Substitutions in a minibinder against a Paracoccus DUF6314 protein

The binder covers a stretch of beta strands and adjoining loops, where aromatic side chains lie among charged and polar ones. This surface belongs to a DUF6314 domain-containing protein from Paracoccus, of which the sequence here may be a single domain. Every structure and outcome below is predicted by computation, not measured.

Target sequence: MELHDLLTGEWRFGRHASSGERFDGTARFSPMPGGALHYHEQGRITFQNGGSSTFFRDYIYIIRDNLLTVQFQDGRLFHQVALDRHGDEWTGAGHHLCVADDYATTYLIAPGRLRITHDVAGPKKAYRLETEYRCAG

Starting minibinder, 94 residues: MATDLPISAPVPRIDEDDPLSVEVEADDDEITVRLRYPGGTVTFRFPYLAEYTDKTLVAVSARVNDDGDLEVTFTFEDENGYTDLFGLILPNER

Computed backbone of the complex, before any changes:
Amino acid sequence: MELHDLLTGEWRFGRHASSGERFDGTARFSPMPGGALHYHEQGRITFQNGGSSTFFRDYIYIIRDNLLTVQFQDGRLFHQVALDRHGDEWTGAGHHLCVADDYATTYLIAPGRLRITHDVAGPKKAYRLETEYRCAG
Amino acid sequence: MATDLPISAPVPRIDEDDPLSVEVEADDDEITVRLRYPGGTVTFRFPYLAEYTDKTLVAVSARVNDDGDLEVTFTFEDENGYTDLFGLILPNER
Repeated sequence: MELHDLLTGEWRFGRHASSGERFDGTARFSPMPGGALHYHEQGRITFQNGGSSTFFRDYIYIIRDNLLTVQFQDGRLFHQVALDRHGDEWTGAGHHLCVADDYATTYLIAPGRLRITHDVAGPKKAYRLETEYRCAG
Repeated sequence: MATDLPISAPVPRIDEDDPLSVEVEADDDEITVRLRYPGGTVTFRFPYLAEYTDKTLVAVSARVNDDGDLEVTFTFEDENGYTDLFGLILPNER
């Protein structure tokens, strides 16, 4: 199954930050012209102090062959990852050095399953975000 | 509807047509947002998220969305000039 087809649709997710924030909600990848996907997520964030709120984010996903490019809604680059297929799973990681900080984004994409991990390591900060998705319904 | 955000009571009644102004203050532990509208001022506070502690808050905007909810959008800019948007949906009485 092609990456575009694997991602398209609605997902339920949980996200944990190493700093203590928790997120849960739904995400949707919706077709756009040119094969791009609009990504919208919304749900509940639980802050590290225990308070919570409804939150949302939006991104643009662009898929060309095995290359996944994610942009903010204004079209500026967020990250880019080349994916390798192994069976019916696609996996890959992208690396960005930002001054002294190492930003790593890892994807696992398979039928009904998506995992995205952000790892940031630098002299003044270190955190990890891990998001697990399952197809809704 | 109960709110989980620490906002000043009571829950605001902001009209879709109301002019909104947004002021933001940040200290070491949290972000404070004040929204001014013809009916008054609403204030809420939330802790910094780890993923934004190294980014600069460069813009905040607020509006009443098509569902009548109060939608606040934060624009963060990283050290490379890339922007990230994060939104909150706040209580608003219709």

At the start, binder Gly87 and Ile89 pair backbone to backbone with target Phe56 and Thr54. A binder loop lies against target Glu21, Ile45, Phe47 and Arg57, and the binder's first strand reaches target Arg44 and Ser52. Each round makes substitutions in the best binder design so far and is judged against it.

Round 1. Leu49Tyr replaces a loop leucine that packs against target Glu21, Ile45 and Phe47. The modelled interface deteriorates. Tyrosine reaches target Phe23 but leaves Phe47, and the preceding binder residues lose their contacts with target Gln48 and Asn49. The larger ring may displace this stretch.

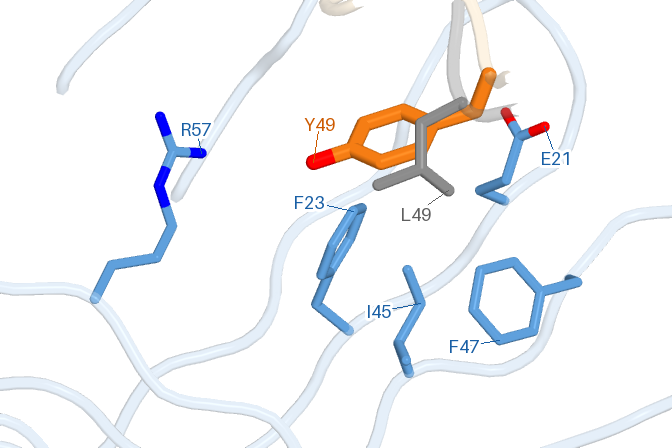
Leu49Tyr near target Glu21, Phe23, Ile45 and Phe47, with the old side chain gray, the new one orange and target residues blue. Only one of the repeated predictions is pictured each time, with dashes for its possible hydrogen bonds; the description keeps to bonds found in a majority of the models.

Round 2. Leu5Ala shortens a first-strand residue that packs on target Ser53 and forms a backbone hydrogen bond with Ser52. The variant underperforms in silico. The model cannot place it reliably, so there are no new contacts to explain why.

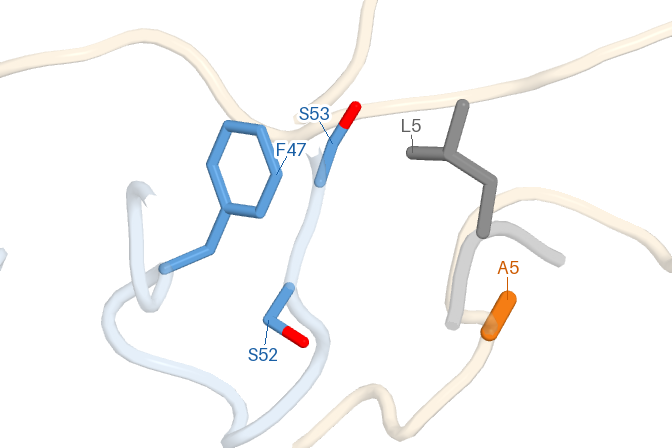
Leu5Ala, laid onto the earlier pose, beside target Phe47, Ser52 and Ser53.

Round 3. Leu5Phe+Asn80Met enlarges that same leucine and changes a loop asparagine that only grazes target Cys98. By the model, this pair is less likely to bind. Its position on the target is uncertain, and neither substitution can be singled out.

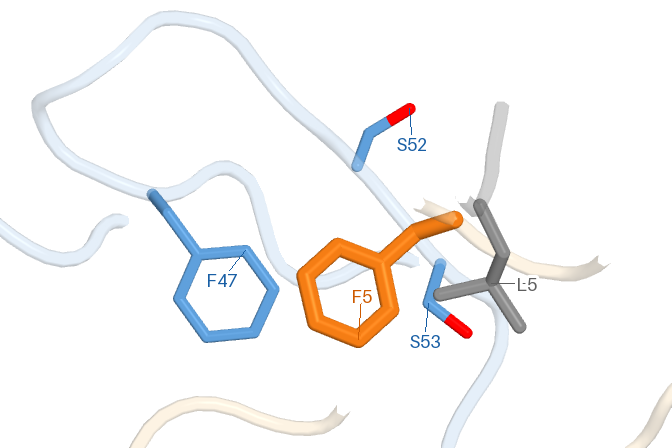
Leu5Phe beside target Phe47, Ser52 and Ser53.

Round 4. Tyr52Glu+Phe86Gln removes two aromatic rings: Tyr52 brushes target Arg57, while Phe86 rests on target Phe55 and Arg57. The modelled interface deteriorates sharply, and no dependable pose emerges. Losing the ring over Phe55 is a plausible cause, though the glutamate may contribute.

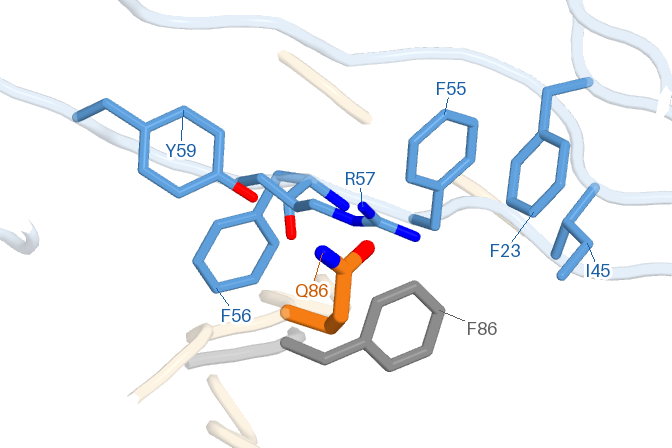
Phe86Gln, laid onto the earlier pose, near target Ile45, Phe55 and Arg57.

Round 5. Thr73Ser+Leu85Ile alters two strand residues, the first just touching target Phe56 and the second target Arg57 and Gln73. The pair outperforms the starting design in silico and is carried forward. Both contacts stay marginal; elsewhere, binder Tyr82 gains packing on target Phe72, and binder Asp54 loses a hydrogen bond to target Tyr103. Isoleucine favors strands and might steady this one, but the two effects cannot be separated.

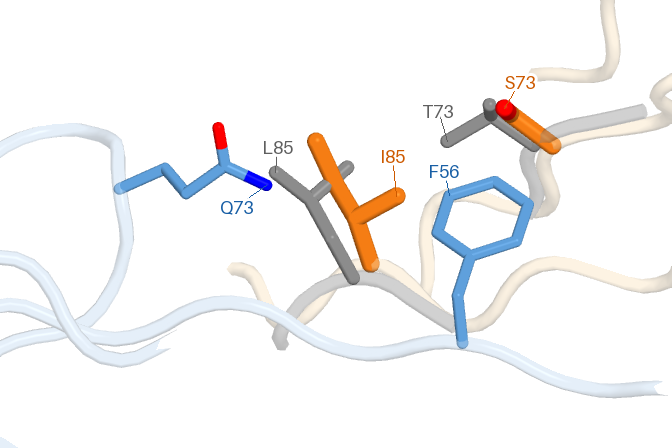
Leu85Ile and Thr73Ser near target Phe56 and Gln73.

Round 6. Leu49Gln puts a polar amide in place of the leucine lying on target Glu21, Ile45 and Phe47. Binding becomes less likely, by the model. Glutamine keeps Ile45 and Phe47 but loses Glu21, and binder Tyr82 shifts from target Phe72 to His96. In this design, that rearrangement may be the cost.

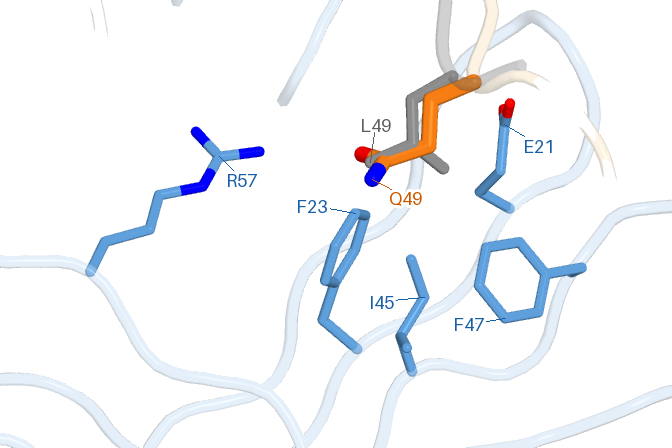
Leu49Gln near target Glu21, Ile45 and Phe47.

Round 7. Pro47Met replaces a strand proline that sits against target Phe47, Gln48 and Asn49. In silico, it underperforms by a wide margin. Methionine retains only Asn49, and hydrogen bonds from binder Thr3 to target Ser52 and binder Tyr48 to target Gln48 disappear. Proline's compact, rigid ring probably holds this segment in shape.

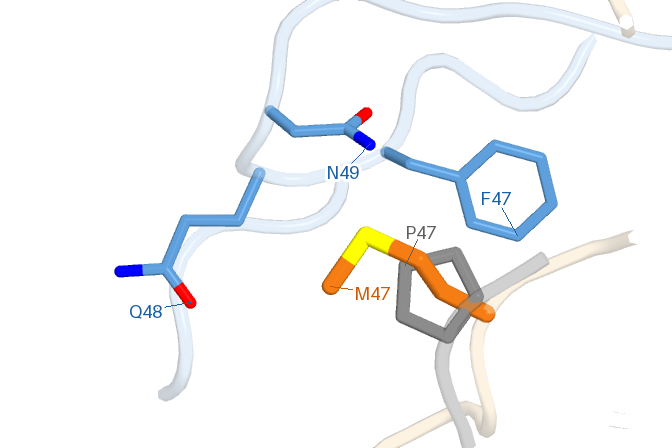
Pro47Met beside target Phe47, Gln48 and Asn49.

Round 8. Asp4Ser removes the charge that forms a salt bridge with target Arg44. The model rates the variant much less likely to bind and finds no convincing placement. Serine cannot make that bridge, but without a pose the cause remains open.

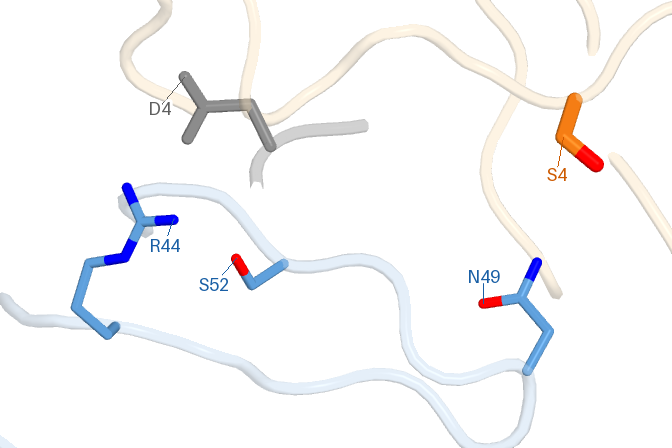
Asp4Ser, laid onto the earlier pose, near target Arg44, Asn49 and Ser52.

Round 9. Phe46Trp enlarges a strand residue that packs on target Phe47. The modelled interface deteriorates severely, leaving no trustworthy arrangement of the chains. Tryptophan's double ring may be too bulky here.

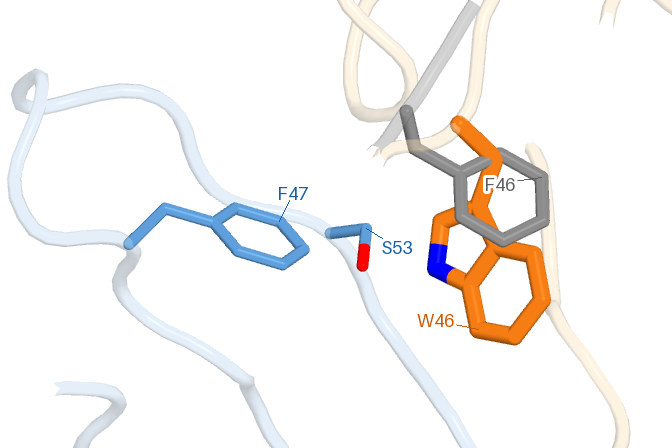
Phe46Trp near target Phe47 and Ser53.

Round 10. Ile89Phe changes a residue that pairs with the backbone of target Thr54 and packs on Thr54 and Phe56. The variant falls far short in silico. Phenylalanine keeps those contacts and adds a backbone hydrogen bond to target Ser53, yet binder Thr3 and Asp4 lose their links to target Ser52 and Arg44. A flat ring may fit this strand less well than branched isoleucine.

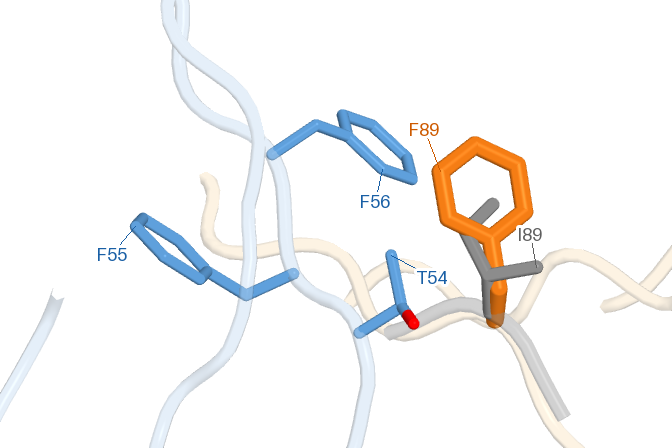
Ile89Phe against target Thr54, Phe55 and Phe56.

Round 11. Ala50Asp+Glu79Asn changes two loops. Ala50 packs on target Tyr127 and makes a backbone hydrogen bond to Glu21, while Glu79 touches target Val99. Predicted binding becomes far less likely, with no settled pose. Aspartate could repel Glu21, although its effect is not isolated.

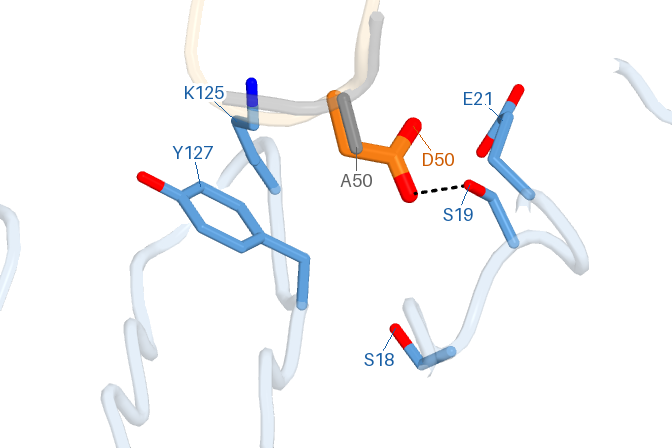
Ala50Asp near target Glu21, Lys125 and Tyr127.

Round 12. Pro47Ala+Thr83Pro replaces the proline on target Phe47, Gln48 and Asn49, along with a threonine that hydrogen-bonds to target Asp74. The combination underperforms in silico. Alanine loses Phe47, Pro83 merely packs on target Asp74 and Arg76, and the links to target Ser52 and Arg44 go. Either substitution could be responsible, and new packing by binder Ile7 apparently does not compensate.

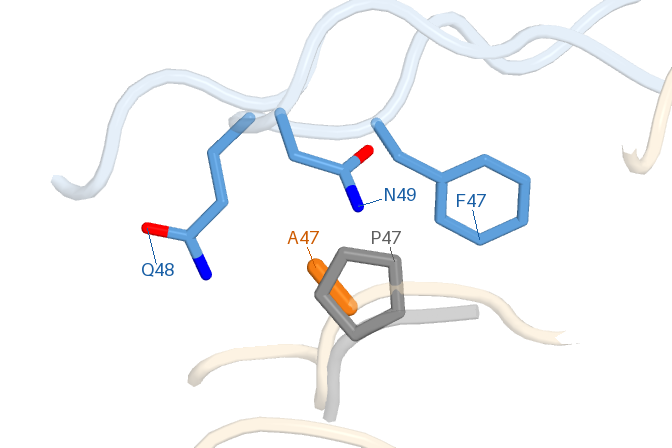
Pro47Ala beside target Phe47, Gln48 and Asn49.

Round 13. Phe46Val shrinks the side chain resting on target Phe47. The modelled interface improves, making this the best design so far. Valine still packs on Phe47, although its binder neighbors give up contacts with target Gln48 and Asn49. Taken with the tryptophan result, this suggests that a compact, strand-favoring side chain fits best.

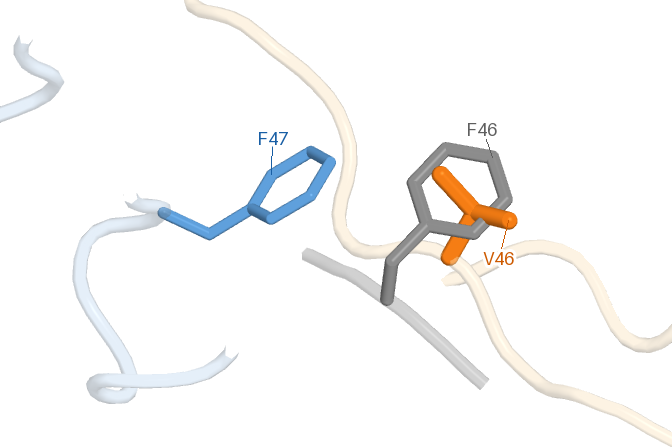
Phe46Val beside target Phe47.

Round 14. Leu5Ile alters a leucine that now packs on target Phe47, Gly51 and Ser53 and pairs with Ser52. The prediction is essentially unchanged, and leucine stays. Isoleucine makes no lasting target contact and the links to target Ser52 and Arg44 vanish, while binder Ile7 reaches Phe47. These first-strand contacts seem dispensable here, so their loss alone may not explain earlier setbacks.

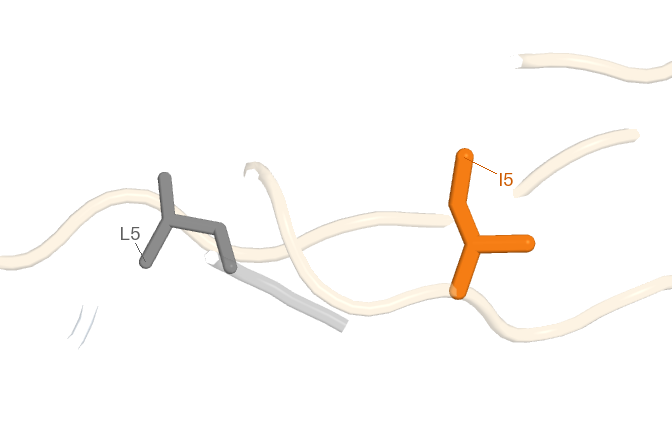
Leu5Ile, with the old binder laid onto the new pose and no target residue near enough to draw.

Round 15. Ala50Met+Gly87Tyr enlarges two small residues: Ala50 lies on target Tyr127, and Gly87 pairs with the backbone of target Phe56. The variant performs far worse in silico and cannot be positioned with confidence. Crowding at either site could be the reason.

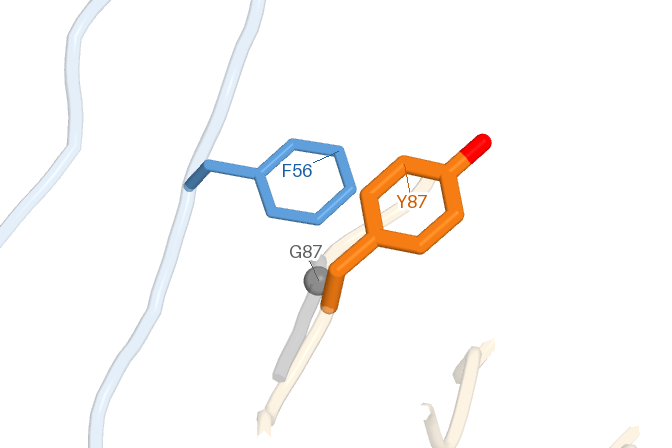
Gly87Tyr beside target Phe56.

Round 16. Pro47Thr+Glu51Gly replaces the proline on target Phe47 and a loop glutamate that forms a salt bridge with target Arg57 and packs on Tyr127. The modelled interface deteriorates badly, with no reliable pose. Removing the charge and loosening the backbone may both contribute.

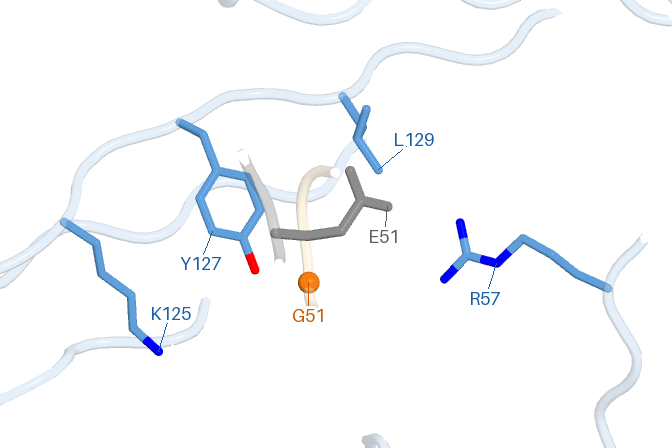
Glu51Gly near target Arg57, Lys125, Tyr127 and Leu129.

Round 17. Ser8Gly+Tyr48Arg+Leu49Gln changes three loop residues. Ser8 has no stable target contact, Tyr48 grazes target Glu21, and Leu49 packs on target Glu21, Phe23, Ile45 and Phe47. By the model, the variant is more likely to bind, and all three substitutions are kept. Gly8 skims target Ser52 and Ser53, Arg48 stays at the edge of Glu21, and Gln49 packs only on Ile45. Binder Ala50 and Thr83 gain backbone hydrogen bonds to target Glu21 and Asp74, while the first strand's links to Ser52 and Arg44 go. Arginine may complement the acidic Glu21, but no substitution is isolated. Since Leu49Gln alone underperformed in an earlier design, its effect appears to depend on context.

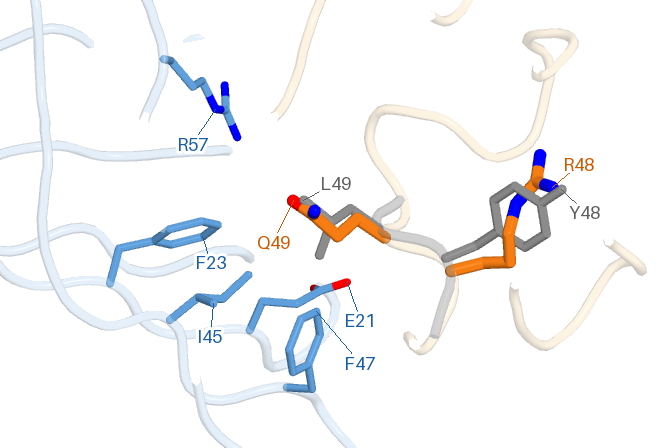
Leu49Gln and Tyr48Arg near target Glu21, Phe23, Ile45 and Phe47.

Round 18. Ile89His replaces the isoleucine that now packs on target Gln42, Thr54 and Phe56. The variant underperforms heavily in silico. Histidine keeps Phe56 and Thr54, including the backbone pairing, but loses Gln42. As with phenylalanine, a ring seems a poor substitute for the branched shape.

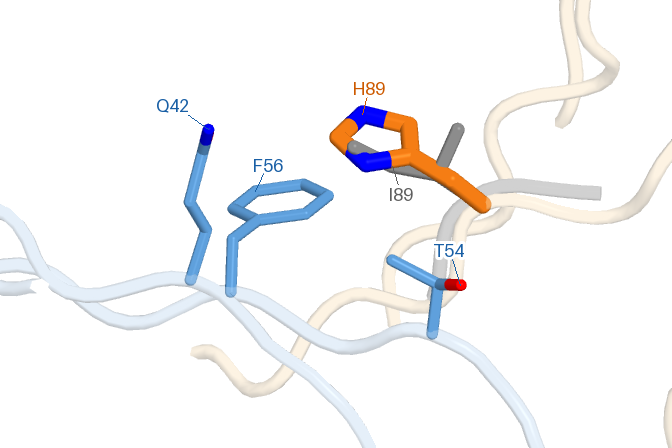
Ile89His near target Gln42, Thr54 and Phe56.

Round 19. Thr83Ile+Ile89Thr exchanges the residue types at two sites, the threonine hydrogen-bonded to target Asp74 and the isoleucine on target Gln42, Thr54 and Phe56. The model makes binding much less likely. Ile83 loses both hydrogen bonds, and Thr89 retains only Thr54. Each site probably receives the wrong polarity, though their shares are unknown.

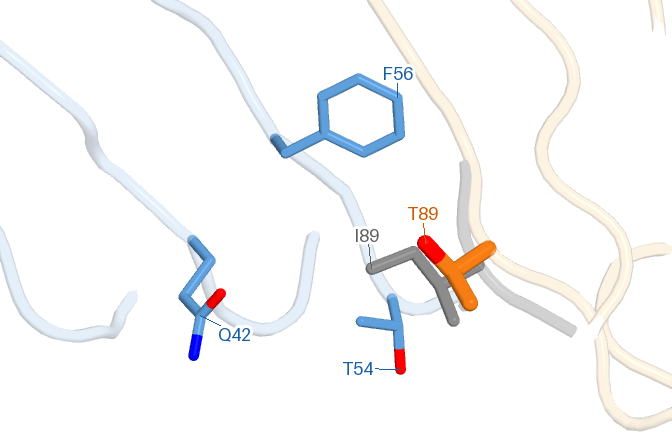
Ile89Thr near target Gln42, Thr54 and Phe56.

The best design overall comes from round 17 and carries Ser8Gly+Phe46Val+Tyr48Arg+Leu49Gln+Thr73Ser+Leu85Ile. It far outperforms the start in silico, and its interface is predicted with confidence.

Final sequence: MATDLPIGAPVPRIDEDDPLSVEVEADDDEITVRLRYPGGTVTFRVPRQAEYTDKTLVAVSARVNDDGDLEVSFTFEDENGYTDIFGLILPNER

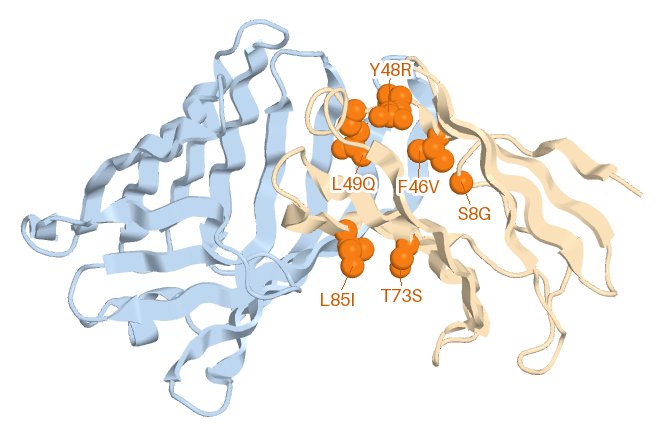
The final complex, with the target pale blue, the binder pale orange and side chains that differ from the start as orange spheres.

The predictions favor a binder strand paired with target Thr54 and Phe56, carrying Phe86 and Leu88 over target Phe55 and a branched, nonpolar Ile89 against Phe56. On target Phe47 they favor compact side chains, binder Val46 and Pro47, joined by Ile7. They also support keeping a small residue at binder position 50 against target Tyr127, glycine at 87, an acid at 51 for target Arg57, and a hydrogen-bonding side chain at 83 for target Asp74. Those four preferences, like that for Phe86, rest on paired substitutions and are less certain.

The predictions argue against tryptophan at binder position 46, rings at 89 and replacing the proline at 47. Glutamine at 49 is favored only in the combination tested. The first strand's links to target Arg44 and Ser52 are absent from the best design, yet no substitution at binder position 4 or 5 improves the prediction.